# Substitutions in a minibinder against a pentapeptide repeat protein

Target, a pentapeptide repeat-containing protein from Desulfovibrionaceae: MMQINNYKSYENIQFQSLDLADQTLAEVCFYRCTFKVSSFQYTELVDCEFQECAFMGCNLSLAVFANSKVIDTEFRDSKLLGINWGNLGPVIVARFTNCLMDRCAFCCQNLLKVKFSSCSFREAAFSDCKLARVKFDDCDFAGCQFHRTDLSYADFTLSRNYFMNAETNKLKKAKFSLPEAVSLLANLGIELK

Starting minibinder, 63 residues: NAYGPSEEELKLIDEIVSFAIEKIGDPDKTERVLWNIHLYYFFDKHLGVFFYEAFRRFMKRKD

In silico complex, binder last:
């Protein structure tokens, strides 16, 4: 198992069982690296970059990405509780599969090249984001807030518990399924029996 | 590092977390309260980050 040193670049390395919990990584670049069954819980990542990387079975809950980039990177079977993704700048290119993303925040971001499948977004928030034509495949949005977000042509037909105010979000031709779509009527202050 | 709350704000954050633990007592209720405060200020550029760090520090102490 290789140690990770600050101010260094790593290429084509598979890291397994790393314990970086509560540590700080500074100016570290990873290219085509894989992280398996590793902990980044409470880790502070400052001026770091992940390009063409994969996180599999990892715990990044409450990690902080400060002035860091995530490009062409996938997160699979991972816990990502409470991450503020807005700190990664205006564009993220990533794929999330079977991830716990409860209480994540996305702000002022272009997410057009992000894919989500089988993710939990309970109590998460999207603000001022571009998500047009996104497909949320099998996602749970209980308590998730959307504010001033472009969801035009987005596909929620396989997702559940979503709620968004049509007056503050763009929903042109967004796709929903019944009975889940009934939740959108809550914006009207009506009671449904 | 210029990211997030200042050192002075971090001291205040720690005091707030300690106060919440003392006044509320129950860890699960304390967690929900601190998270809800963060959500209330989520769209505020400064207070959102401030209360996010408060939640983060509480979770670290709880964990």
């Amino acid at each position: 198992m290789m140690q990770i040193n600050n101010y260094k670049s790593y290429e084509n390395i598979q890291f397994q069982s790393l314990d970086l919990a509560d540590q700080t990584l500074a100016e570290v670049c990873f290219y085509r690296c894989t992280f398996k069954v590793s902990s980044f819980q409470y880790t502070e990542l400052v001026d770091c970059e992940f390009q063409e990387c994969a996180f599999m079975g990892c715990n990044l809950s409450l990690a902080v990405f400060a002035n860091s980039k995530v490009i062409d990177t996938e997160f699979r079977d991972s816990k990502l509780l409470g991450i503020n993704w807005g700190n990664l700048g205006p564009v993220i290119v990533a794929r999330f599969t079977n991830c716990l993303m409860d209480r994540c925040a996305f702000c002022c971001q272009n997410l057009l090249k992000v894919k989500f499948s089988s993710c939990s977004f309970r109590e998460a928030a999207f603000s001022d984001c571009k998500l047009a034509r996104v497909k949320f495949d099998d996602c749970d949005f209980a308590g998730c807030q959307f504010h001033r977000t472009d969801l035009s042509y987005a596909d929620f037909t396989l997702s559940r518990n979503y709620f968004m105010n049509a007056e503050t979000n763009k929903l042109k031709k967004a796709k929903f399924s019944l009975p889940e779509a009934v939740s959108l009527l809550a914006n009207l202050g009506i009671e449904l029996k | 590092n210029a990211y997030g709350p200042s050192e002075e704000e971090l001291k205040l954050i720690d005091e707030i977390v300690s106060f919440a633990i003392e006044k509320i007592g129950d860890p699960d209720k304390t967690e929900r309260v601190l998270w809800n405060i963060h959500l209330y200020y989520f769209f505020d550029k400064h207070l959102g980050v401030f209360f996010y760090e408060a939640f983060r520090r509480f979770m670290k102490r709880k964990d």

No experimental measurements were used; all structures and binding effects were computed.

## The site

The binder's third helix lay along target Asp22, Tyr42, Leu62, Val64 and Gly82. Its second helix met target Arg103, and the following loop reached target Ala105, Ala125, Ser127 and His147. The binder's N-terminal loop touched target Glu44 and Ala66. Each design was compared with the baseline, the best sequence up to that point.

## Arg56 to Ser and Lys60 to Leu

Changing binder Arg56 to Ser and Lys60 to Leu was predicted to be a setback. In the third helix, Arg56 had hydrogen-bonded to the backbone of target Tyr42 and Leu62, while Lys60 had formed a salt bridge with target Asp22. The variant could not be placed reliably on the target. Losing those polar contacts was a plausible cause, but the blame could not be divided between the substitutions.

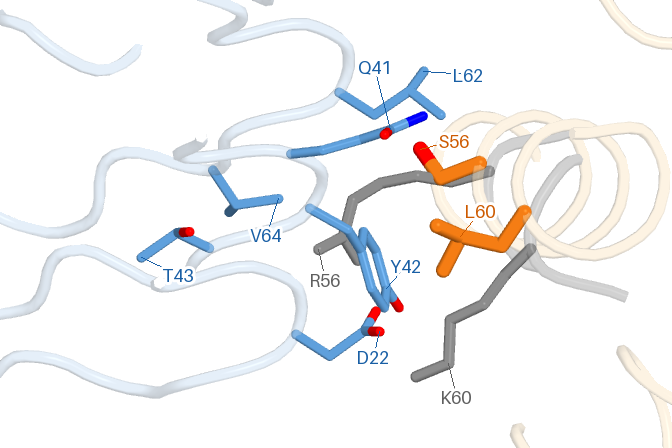
Binder Arg56 to Ser and Lys60 to Leu, with old side chains gray, new ones orange and target residues, including Asp22, Tyr42 and Leu62, blue. The close-ups each come from a single predicted structure, whose polar contacts are dashed; the description keeps to bonds found in a majority of the models.

## Arg32 to Asp

The Arg32 to Asp variant was predicted to bind about as well as the baseline. Binder Arg32, in the second helix, had no lasting target contact, whereas aspartate formed a salt bridge with target Arg103. A surface salt bridge may only just repay the cost of stripping water from its charges. The starting sequence remained the baseline.

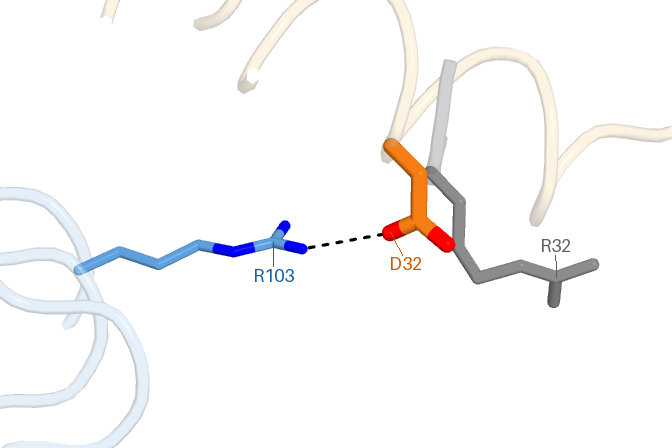
Binder Arg32 to Asp beside target Arg103.

## Phe43 to Arg

According to the prediction, Phe43 to Arg made the binder better at holding the target. This loop phenylalanine had rested against target Ser127 and His147. Arginine instead touched target Cys107 and formed a salt bridge with target Asp128, which apparently outweighed the nearby positive charge of target Arg148. This design became the baseline.

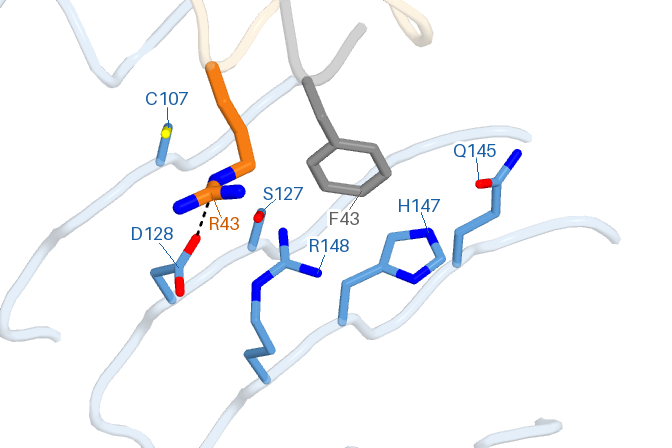
Binder Phe43 to Arg among target Cys107, Ser127, Asp128, His147 and Arg148.

## Met59 to Glu

Met59 to Glu brought a loss in computed affinity. Binder Met59, in the third helix, had lain against target Leu62 while its backbone hydrogen-bonded to target Tyr42. No dependable bound structure emerged for the variant, so its contacts were unknown. A carboxylate would probably be a poor neighbour for that nonpolar leucine, and methionine stayed.

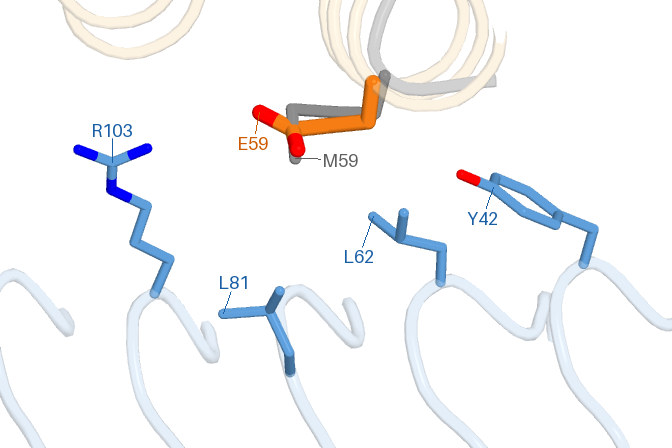
Binder Met59 to Glu with target Tyr42, Leu62, Leu81 and Arg103.

## Phe42 to Leu

Phe42 to Leu was a likely improvement in modelled binding. In the baseline, this binder loop residue had touched target Ala105, Cys107 and Ser127. Leucine kept the alanine and cysteine contacts, and neighbouring binder Arg43 now also packed against target Asp128. The smaller hydrophobic side chain may have let the loop settle more comfortably. Leu42 was carried forward with Arg43.

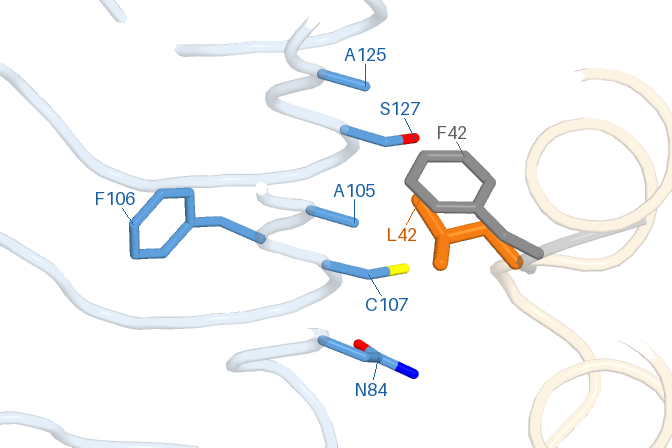
Binder Phe42 to Leu near target Ala105, Cys107 and Ser127.

## Lys60 to Glu

The Lys60 to Glu variant was expected to bind far worse. Binder residue 60 kept its packing and backbone hydrogen bond with target Tyr42, but the salt bridge to target Asp22 gave way to a meeting of negative charges. Turning attraction into repulsion most likely explained the large loss, and lysine was retained.

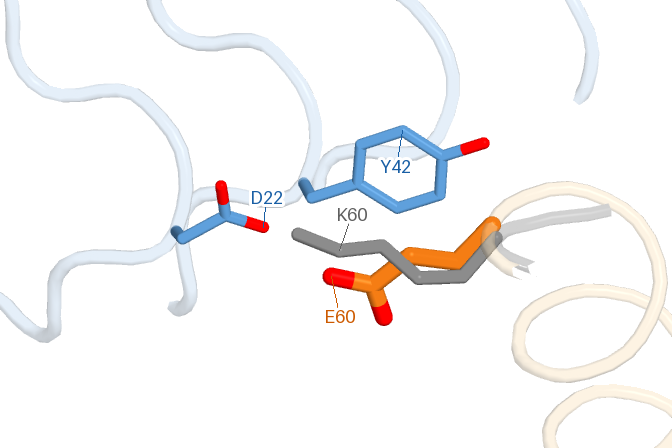
Binder Lys60 to Glu beside target Asp22 and Tyr42.

## Arg32 to Asp and Asp63 to Glu

In the prediction, Arg32 to Asp together with Asp63 to Glu strengthened the binder's hold. Binder Arg32 had by now sat close to the like charge of target Arg103. Aspartate turned this into a salt bridge, though it also approached target Glu123. At the binder's C terminus, the longer Glu63 preserved a hydrogen bond to target Tyr42 and added packing against it.

Asp32 alone had been neutral, which hinted at a role for Glu63, but that comparison had used an earlier baseline. The credit therefore went to the pair, and both entered the baseline.

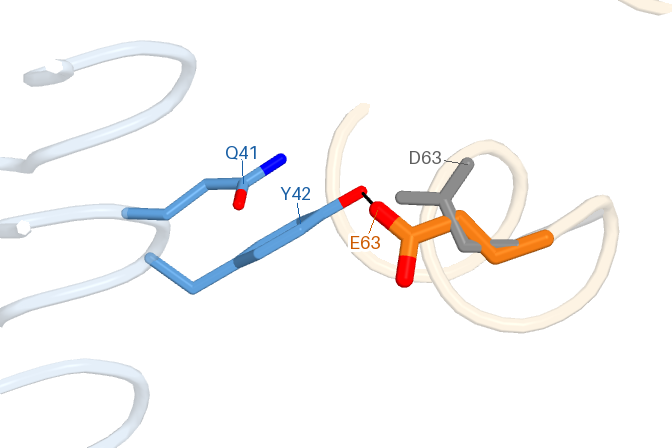
Binder Asp63 to Glu with target Gln41 and Tyr42.

## Asn1 to His and Met59 to Ile

Combining Asn1 to His with Met59 to Ile lowered the predicted affinity. Binder Asn1 had hydrogen-bonded to target Glu44 and touched target Val46, whereas histidine found no stable partner. Binder Ile59 still met target Leu62 but lacked the backbone hydrogen bond to target Tyr42. Binder Tyr3 also lost its hydrogen bonds to target Asp47 and Asn67. Either substitution could have been responsible, and neither was kept.

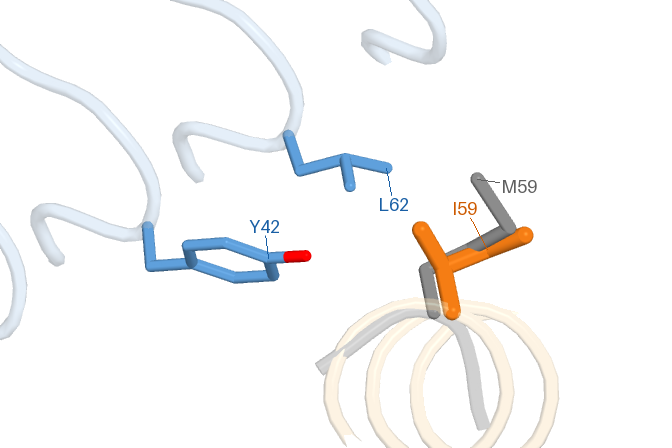
Binder Met59 to Ile beside target Tyr42 and Leu62.

## Lys60 to Tyr

Lys60 to Tyr was modelled as a setback. The binder's new tyrosine hydrogen-bonded to target Asp22 and lay against target Tyr42 and Leu62, but the salt bridge was gone. Binder Phe55 also left target Leu62, and binder Met59 lost its backbone bond to target Tyr42. Added packing seemingly could not repay these losses, so the baseline stood.

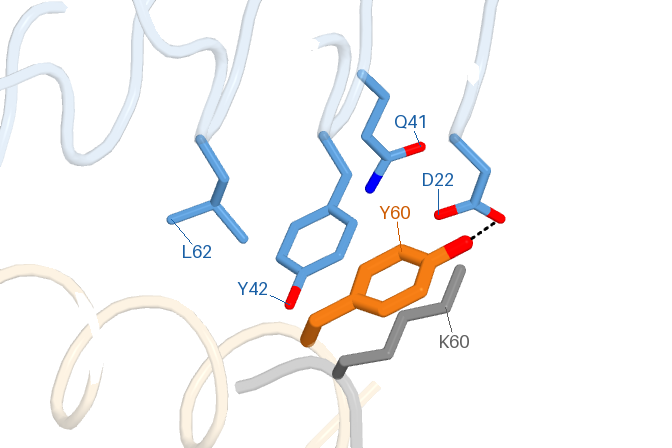
Binder Lys60 to Tyr among target Asp22, Gln41, Tyr42 and Leu62.

## Arg56 to Glu

The Arg56 to Glu variant was predicted to bind much more weakly and was set aside. In this baseline, binder Arg56 had paired with target Glu44 as well as bonding to the backbone of target Tyr42 and Leu62. The variant's position on the target was uncertain, but glutamate could not donate arginine's hydrogen bonds and would presumably repel target Glu44.

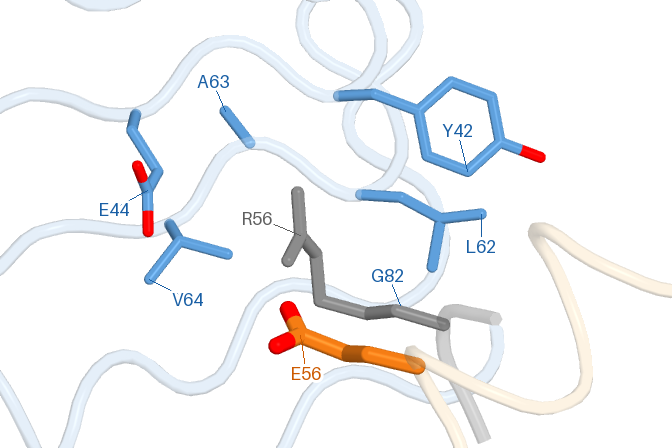
Binder Arg56 to Glu near target Tyr42, Glu44, Leu62 and Val64.

## Ser6 to Asp

By the calculation, Ser6 to Asp left the binder worse at holding the target. Neither side chain at this loop position made a persistent target contact, although binder Asn1 lost its packing against target Val46. The contacts did not clearly explain the result. Serine remained.

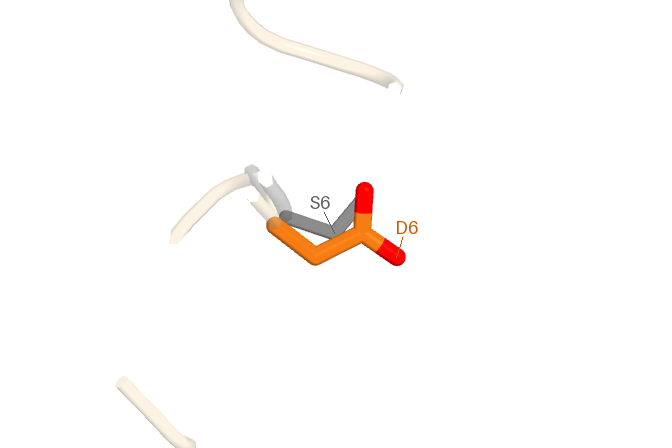
Binder Ser6 to Asp, with no target residue near enough to be drawn.

## Leu42 to Thr and Tyr52 to Ala

Leu42 to Thr with Tyr52 to Ala produced a large loss in computed affinity. Binder Thr42 still touched target Cys107 but no longer reached target Ala105. Binder Tyr52, in the third helix, had covered target Gly82, Ile83 and Asn84 and hydrogen-bonded to the target backbone at Ala63, Gly82 and Asn84. Alanine merely grazed target Asn84. Both patches thinned at once, so their shares of the loss were unknown. Neither change was adopted.

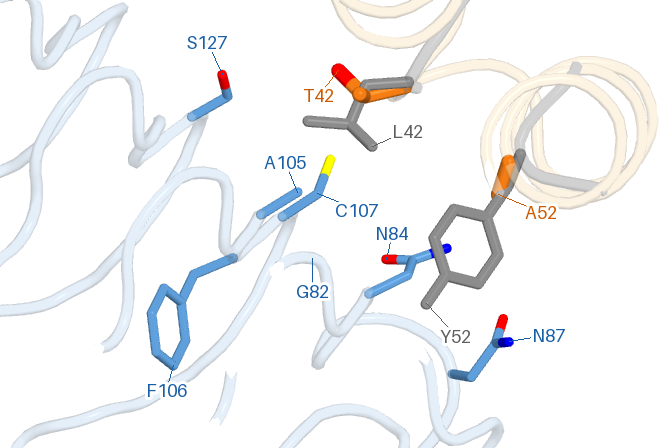
Binder Leu42 to Thr and Tyr52 to Ala with target Gly82, Asn84, Ala105 and Cys107.

## Leu39 to Thr

Leu39 to Thr was likely a wash for predicted binding. Both side chains reached from the binder's second helix to target Ala125, and binder Trp35 gained a contact with target Ala124. Threonine's methyl group may have been enough for so small a partner. The baseline kept leucine.

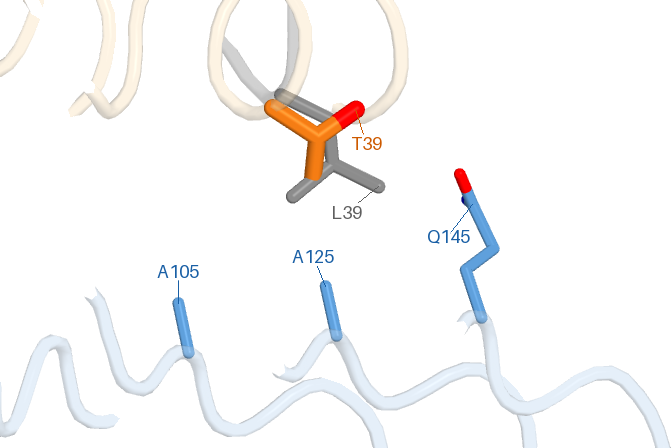
Binder Leu39 to Thr near target Ala105, Ala125 and Gln145.

## Tyr52 to Gln

The Tyr52 to Gln variant was expected to bind about as well as the baseline. Glutamine gave up the tyrosine's packing and bonds to the target backbone but hydrogen-bonded to target Asn87, while binder Arg56 gained packing against target Leu62. These contacts may have compensated, suggesting that even a well-connected ring was replaceable. With no gain, tyrosine stayed.

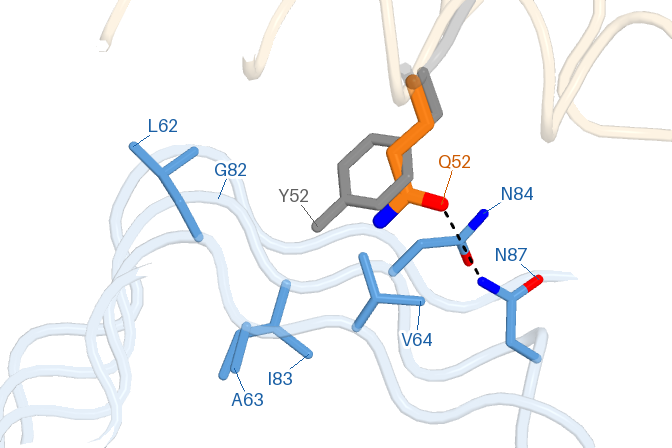
Binder Tyr52 to Gln among target Ala63, Gly82, Ile83, Asn84 and Asn87.

## Tyr3 to His

According to the prediction, Tyr3 to His loosened the binder's hold. From the N-terminal loop, Tyr3 had lain across target Val46 and Ala66 and hydrogen-bonded to target Asp47 and Asn67. Histidine maintained none of these contacts, perhaps because its shorter side chain could not span the patch. It was not carried forward.

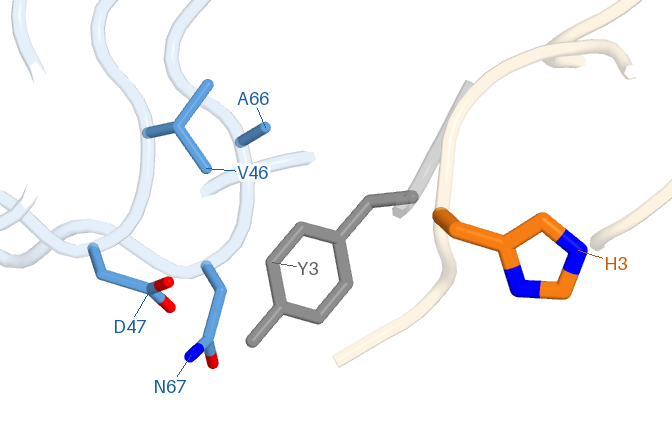
Binder Tyr3 to His with target Val46, Asp47, Ala66 and Asn67.

## Arg56 to Phe

Arg56 to Phe caused a steep fall in predicted affinity, leaving the baseline unchanged. No trustworthy arrangement of the complex was found. Phenylalanine might have imitated binder Arg56's packing against target Val64, but not its hydrogen bonds to the target backbone or its salt bridge with target Glu44. Together with the glutamate result, this suggested that the position depended on positive charge and hydrogen-bond donors more than bulk.

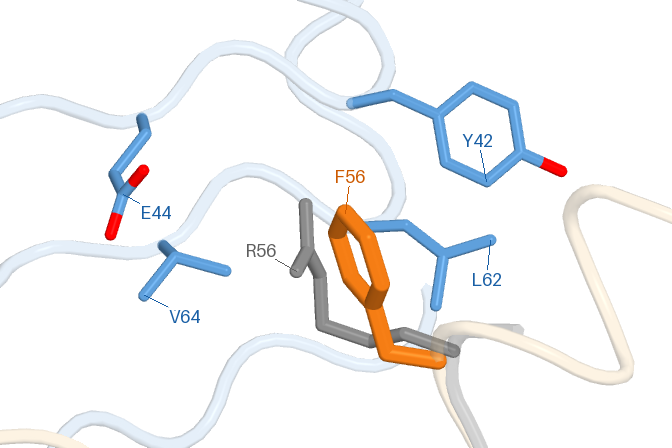
Binder Arg56 to Phe beside target Tyr42, Glu44, Leu62 and Val64.

## The final design

The highest-ranked design carried Arg32 to Asp, Phe42 to Leu, Phe43 to Arg and Asp63 to Glu. It was predicted to bind far better than the start, and its interface was modelled with confidence.

Final sequence: NAYGPSEEELKLIDEIVSFAIEKIGDPDKTEDVLWNIHLYYLRDKHLGVFFYEAFRRFMKRKE

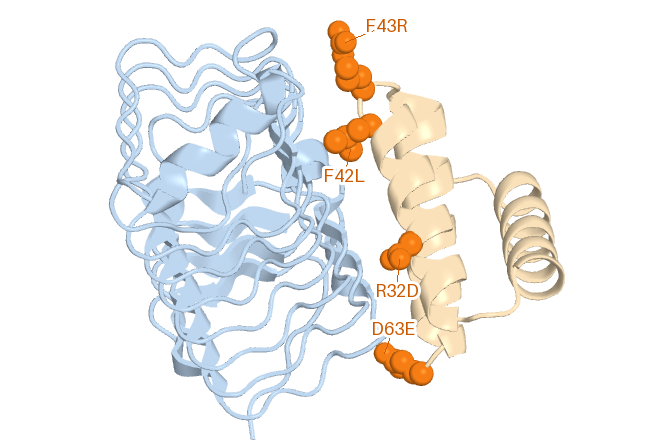
The whole final complex, with the target pale blue, the binder pale orange and side chains that differ from the start as orange spheres.

## What the predictions favored

The predictions favored positive anchors on the binder's third helix: arginine at 56, facing target Glu44 and the nearby backbone, and lysine at 60, facing target Asp22. Methionine suited binder position 59, against target Leu62, while position 52 accepted tyrosine or glutamine, both able to hydrogen-bond.

Elsewhere in the binder, they favored leucine over phenylalanine at 42, against target Ala105 and Cys107, arginine at 43, by target Asp128, and tyrosine at 3, reaching target Asp47 and Asn67. Binder Asp32 and Glu63 helped as a pair, meeting target Arg103 and Tyr42 respectively, and binder position 39 tolerated leucine or threonine.

The binder changes most strongly disfavored were glutamate at 56 or 60, phenylalanine at 56, and shrinking 42 and 52 together. The predictions also argued against glutamate at 59, histidine at 3, aspartate at 6, and trading the charge at 60 for an aromatic ring.